The surface this binder covers is built around an exposed strand edge, with a helical patch on one side and a loop carrying positive charge toward one end. It belongs to a FAS1-like dehydratase domain-containing protein from the Terrabacteria group.

Here is the target: MAIDPSLIGKASAPQTFAVTEEAVRRFMEATGDPALERQTPLVYAPPTFPTTFRVRPPELQIDPSQMQLLHGEQSYSYQRRLRIGEQVTCVARVADVRERSGRSGPMTFVILETEGRDANGQLLFTAQGTLIVRTKKHD

And here is the starting minibinder, 65 residues long: EPFSVRQVAEFDPDDDGRIVAVRVEFERGGKSVILTEDVDSSFEDSDELYAILHKLSSIAREKLE

Modelled complex:
Amino acid sequence: MAIDPSLIGKASAPQTFAVTEEAVRRFMEATGDPALERQTPLVYAPPTFPTTFRVRPPELQIDPSQMQLLHGEQSYSYQRRLRIGEQVTCVARVADVRERSGRSGPMTFVILETEGRDANGQLLFTAQGTLIVRTKKHD
Amino acid sequence: EPFSVRQVAEFDPDDDGRIVAVRVEFERGGKSVILTEDVDSSFEDSDELYAILHKLSSIAREKLE
Repeated sequence: MAIDPSLIGKASAPQTFAVTEEAVRRFMEATGDPALERQTPLVYAPPTFPTTFRVRPPELQIDPSQMQLLHGEQSYSYQRRLRIGEQVTCVARVADVRERSGRSGPMTFVILETEGRDANGQLLFTAQGTLIVRTKKHD
Repeated sequence: EPFSVRQVAEFDPDDDGRIVAVRVEFERGGKSVILTEDVDSSFEDSDELYAILHKLSSIAREKLE
């Protein structure tokens, strides 16, 4: 499916992710998070840990052999911090698709919005991310 | 306690395939912290860029706690 405005409103199925100490520690190690050096028992996930909750509408297909992809802006609004030991159910939706002219040719901005909810269905965070996609130059 | 974090990649104005800075904005209770780091990265080599953004996001949160 081409990346175009017909994607607006497409949503993922709900998917549940566990916030485990092992996953949080691995994320902190991979990103070089200095909080690991404090040797305090881990209680909370880092503020951008939800980037590991890979969920997106299946209609959004990006072929890396033909397209260049960059994550531009990413934001999270939280009601509270994520705690180790909880489960978060996420739904992602295409909020917008925008065409822009760039110096290296046209670019498509895909705005994804994700809602993460706790086991009681209460909203924990909303996230908004911008995917910048353009056709790769060949030869 | 509600809070927000925003991660931004800033492109070279003369080369929109090149990222020259990253910025993180963390906000809680009407107070904010902004951290910026100069980088030299491309569309295709972005993994290190994302690690920096995530690290800066955690540092910014700590500065408001």

Nothing here is measured in a lab: the structures are predicted, and each effect is judged by calculation. Every trial edits the best design so far, which we call the template.

Trial 1 makes G17D, L49A and K55R, for a predicted gain. In a binder loop, Asp17 now hydrogen-bonds to target Ser104 and forms salt bridges with Arg134 and Lys137. On the binder's helix, Arg55 adds a hydrogen bond to the backbone of target Thr31, while position 49 stays out of contact. We cannot divide the credit, and all three edits enter the template.

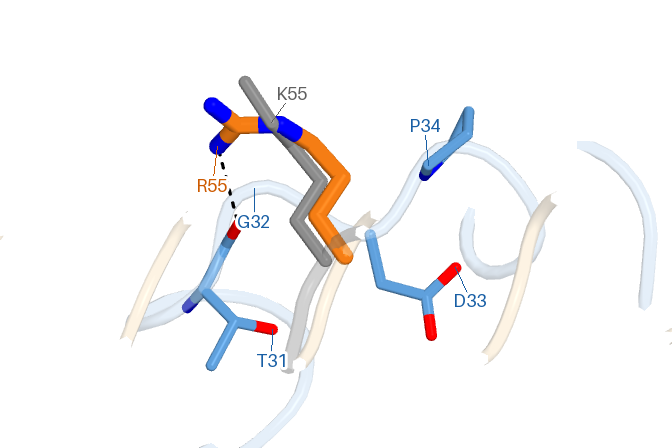
K55R beside target Thr31, Gly32 and Pro34, with the old side chain gray, the new one orange and the target's residues blue. The close-ups each come from a single predicted structure, whose polar contacts are dashed; the text goes by what most predictions agree on, which may be fewer bonds.

Trial 2, Y50E with R61E, leaves the prediction about level. Binder Glu61 turns a like-charge encounter with target Arg81 into a salt bridge, but Glu50 gives up the tyrosine's hold on target Leu70 and His71. The effects may cancel, or both may be small.

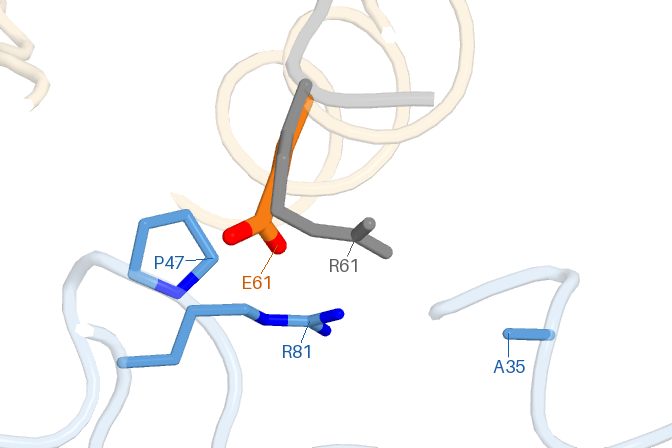
R61E near target Pro47 and Arg81.

In trial 3, D17F and S58K are disfavored by the calculation. Binder Phe17 trades its polar contacts for a place against target Met107. Lys58 pairs with target Asp33 but brings positive charge close to target Arg38. Either a greasy ring among polar groups or that repulsion could be responsible.

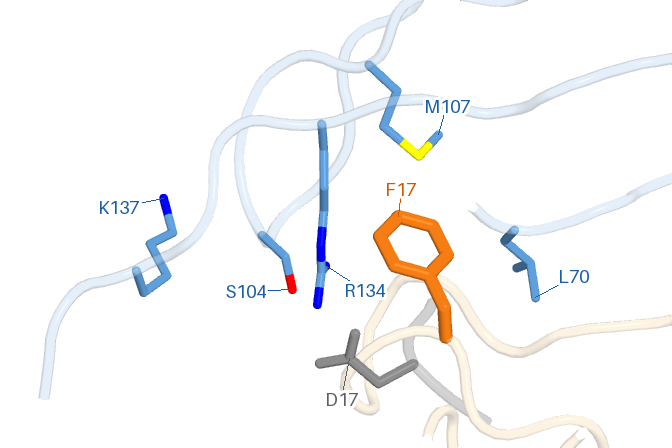
D17F among target Ser104, Met107, Arg134 and Lys137.

With F3V and D16E in trial 4, the modelled interaction gets weaker. On the binder's first strand, Val3 keeps the backbone bond to target Tyr78 but loses the ring's packing against Tyr78 and Arg81. The longer Glu16 loses a hydrogen bond to the side chain of target Ser104. Both losses are plausible causes.

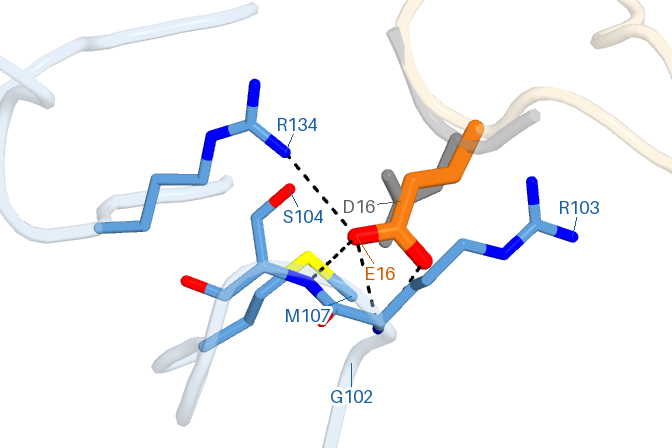
D16E beside target Arg103, Ser104 and Arg134.

Trial 5 tries F43W and K63R, with no clear predicted change. In its binder loop, Trp43 covers the same target patch as phenylalanine, around Leu69, Leu70 and Ile132, and also reaches Met107. Binder position 63 stays off the interface. Extra bulk seems to buy little.

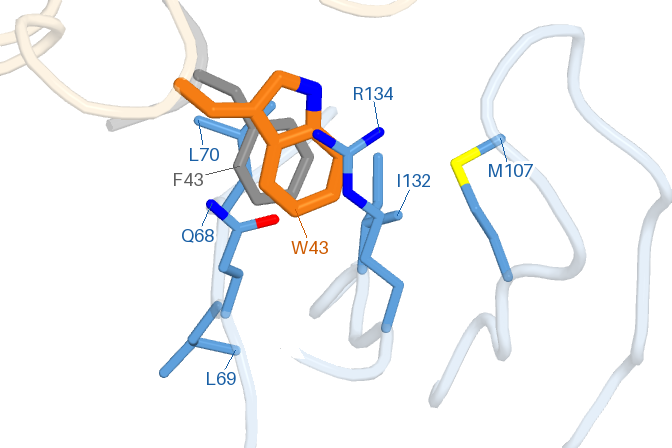
F43W against target Leu69, Leu70, Met107 and Ile132.

The calculation is indifferent to trial 6, S4H and D17Q. Binder His4 gains hydrogen bonds to target Ser77 and the Tyr76 backbone, while Gln17 drops the aspartate's salt bridges and hydrogen bond. Either the histidine compensates, or those bridges matter less than they appear to.

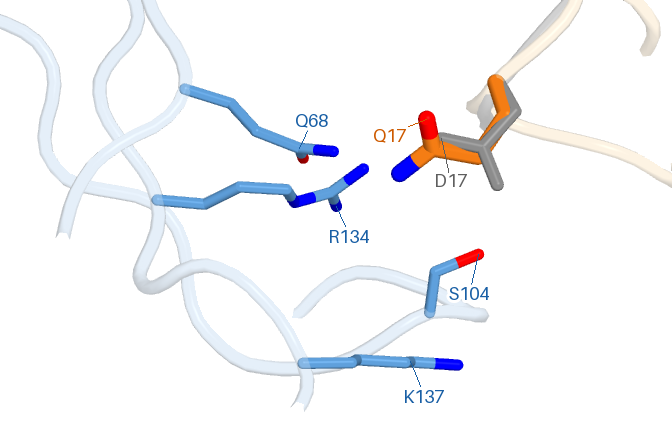
D17Q near target Ser104, Arg134 and Lys137.

Trial 7 combines S46T and R55E and gives a predicted loss. Binder position 46 only grazes target Leu70, before and after. Glu55, however, loses the bond to target Thr31 and the contact with Pro34. It is the likelier cause, since glutamate cannot donate a hydrogen bond to a backbone carbonyl as arginine can.

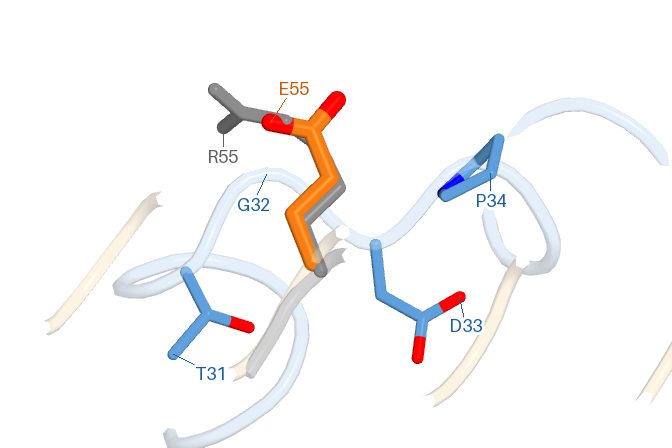
R55E beside target Thr31, Asp33 and Pro34.

Trial 8 brings V5Y, R6Q and F43Q, and the modelled interaction gets far weaker. Binder Tyr5 makes new contacts with target Pro47 and Tyr78, but binder Phe26 comes off Pro47. Gln6 loses the salt bridge to target Glu73, and Gln43 retains only Leu70 of its target patch. Perhaps tyrosine crowds a site that fits valine, though nothing isolates that edit.

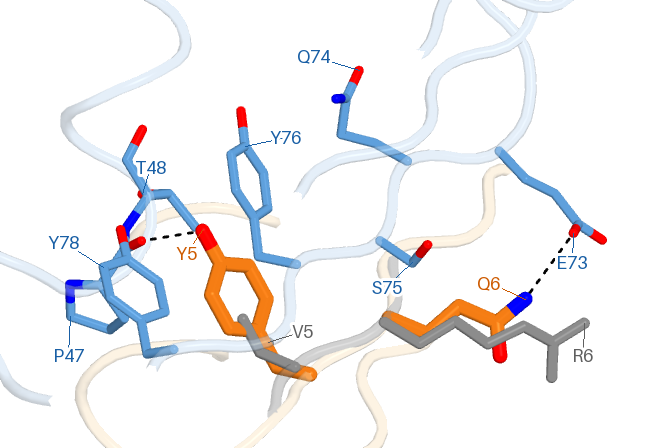
V5Y and R6Q with target Pro47, Thr48, Glu73 and Tyr76.

E1R, F3W and Y50F, in trial 9, are disfavored by the calculation. Binder position 1 remains peripheral, and Phe50 lacks the hydroxyl that bonded to the backbone of target His71. Trp3 reaches target Pro47, while binder Phe26 loses that contact and binder Val5 leaves target Thr48. The larger ring may be displacing its neighbors.

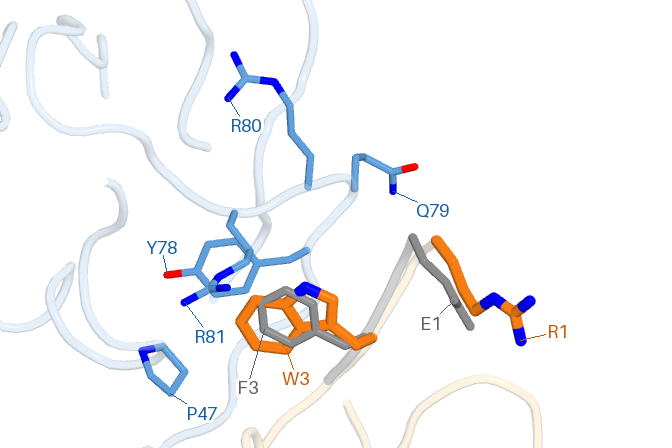
F3W and E1R near target Pro47, Tyr78, Gln79 and Arg81.

Trial 10, with E1D, R6Y and Q7T, comes out about even in the calculation. Binder Asp1 adds a backbone bond to target Gln79, Tyr6 replaces the salt bridge to target Glu73 with a hydrogen bond, and Thr7 loses touch with target Thr48. The backbone pairing survives, which may explain the tolerance.

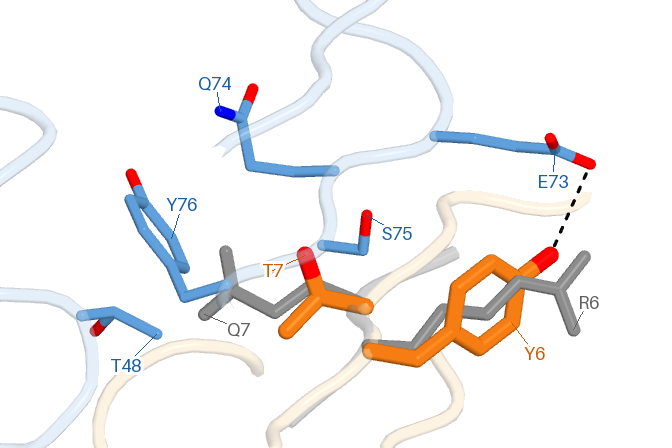
Q7T and R6Y beside target Thr48, Glu73 and Gln74.

In trial 11, F43Y and E62A bring neither a predicted gain nor a loss. Binder Tyr43 hydrogen-bonds to target Gln68 but covers less of the hydrophobic patch. Ala62 gives up the salt bridge to target Arg38, which therefore looks dispensable.

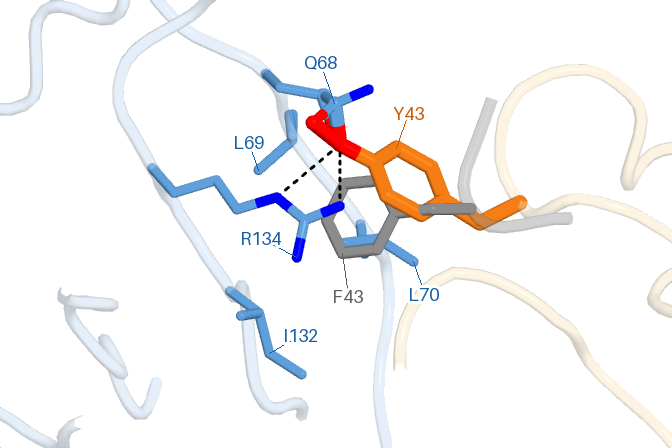
F43Y beside target Gln68, Leu70 and Ile132.

Trial 12 makes Q7L and D17N, and the modelled interaction holds steady. Binder Leu7 rests on target Thr48 as glutamine did. Asn17 hydrogen-bonds to target Ser104 and Arg134 without a charge, suggesting that a polar side chain can suffice here.

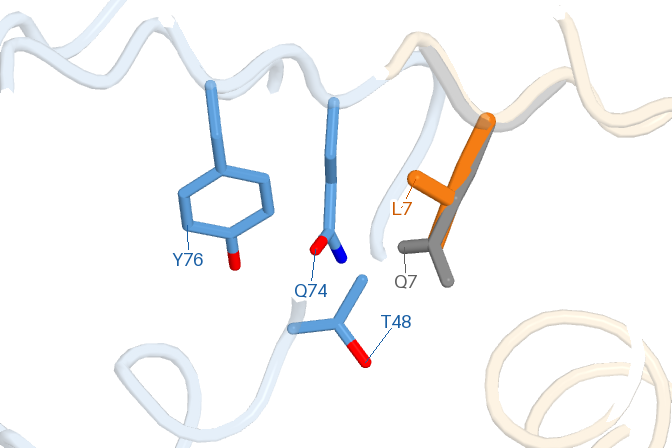
Q7L among target Thr48, Gln74 and Tyr76.

For trial 13, Q7I with E62A, the prediction hardly moves. Binder Ile7 adds side-chain contact with target Gln74, to no evident benefit. Once more, removing the binder's bridge to target Arg38 carries no apparent cost.

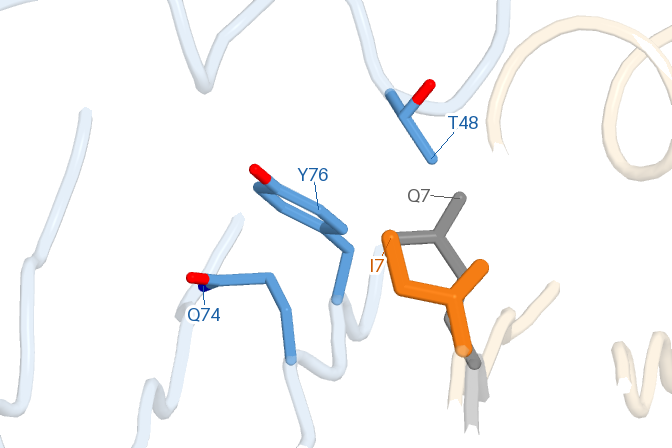
Q7I among target Thr48, Gln74 and Tyr76.

Trial 14 pairs F43M with S57A and is computed to be roughly neutral. Binder Met43 keeps only target Leu70 and Ile132, and position 57 remains marginal. A new salt bridge from binder Glu44 to target Arg134 may offset the lost packing and the lost bonds between binder Asp16 and target Ser104.

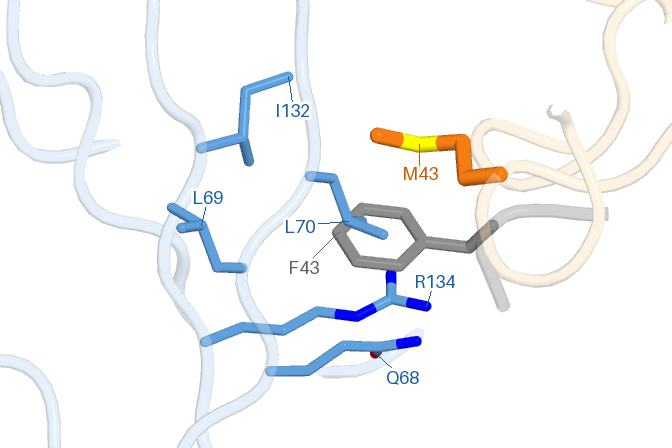
F43M against target Leu70 and Ile132.

D14E, F43S and Y50I make up trial 15, and the modelled interaction is about unchanged. Binder Glu14 gains a salt bridge to target Arg103, yet Ser43 keeps only target Leu70, and binder Ile50 leaves the interface. The contacts do not readily explain why shedding both rings costs so little.

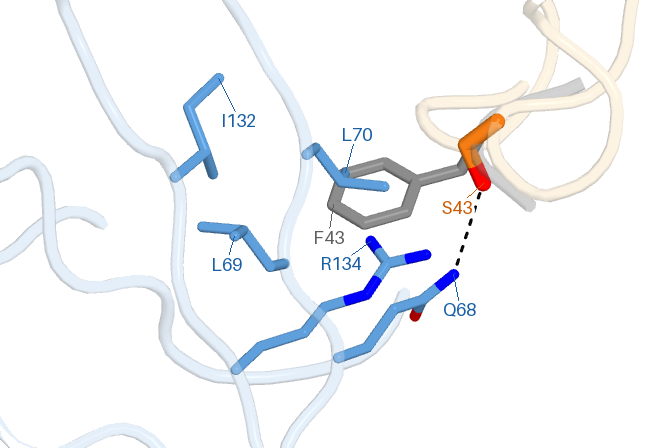
F43S near target Leu69, Leu70 and Ile132.

Trial 16 makes Q7M and A9I, which the calculation favors. Binder Met7 keeps its backbone bond to target Gln74 and lies against both that residue and Thr48. Ile9 brushes target Leu70 and His71, where alanine had no lasting contact. Better hydrophobic filling is a reasonable guess, but Ile7 had the same partners without a gain, so the cause could be methionine's shape, Ile9 or both. Both edits enter the template.

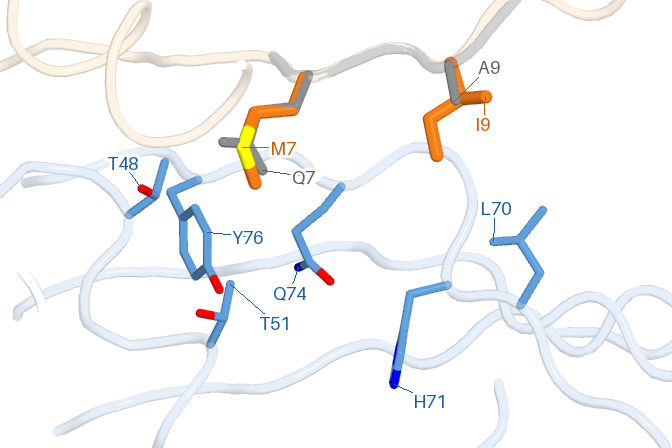
Q7M and A9I with target Thr48, Leu70, His71 and Gln74.

That template is the best design overall. It carries Q7M, A9I, G17D, L49A and K55R, and shows a large predicted gain over the start, with a confidently modelled interface.

Its sequence is: EPFSVRMVIEFDPDDDDRIVAVRVEFERGGKSVILTEDVDSSFEDSDEAYAILHRLSSIAREKLE

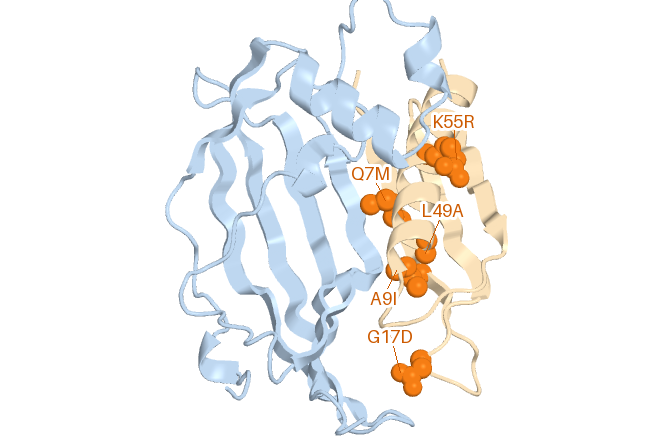
The whole final complex, with the target pale blue, the binder pale orange and the side chains that differ from the start as orange spheres.

So what does this target want? The predictions favor a binder strand whose positions 3, 5 and 7 pair with the backbone of target Tyr78, Tyr76 and Gln74. On that strand they favor Phe3, a compact Val5, and Met7 together with Ile9. Facing target Ser104 and its basic neighbors, they favor binder Asp16 and a polar residue at 17. On the binder's helix, His54, never edited, sits against target Phe27 and Thr31, and a long hydrogen-bond donor, arginine, suits position 55. Binder positions 43, 50 and 62 look more forgiving than their contacts suggest.

The things to avoid in the binder are a large ring at 5, a smaller or larger residue than phenylalanine at 3, an acid at 55, and Phe17 combined with Lys58. Each warning is an inference, because those edits never come alone.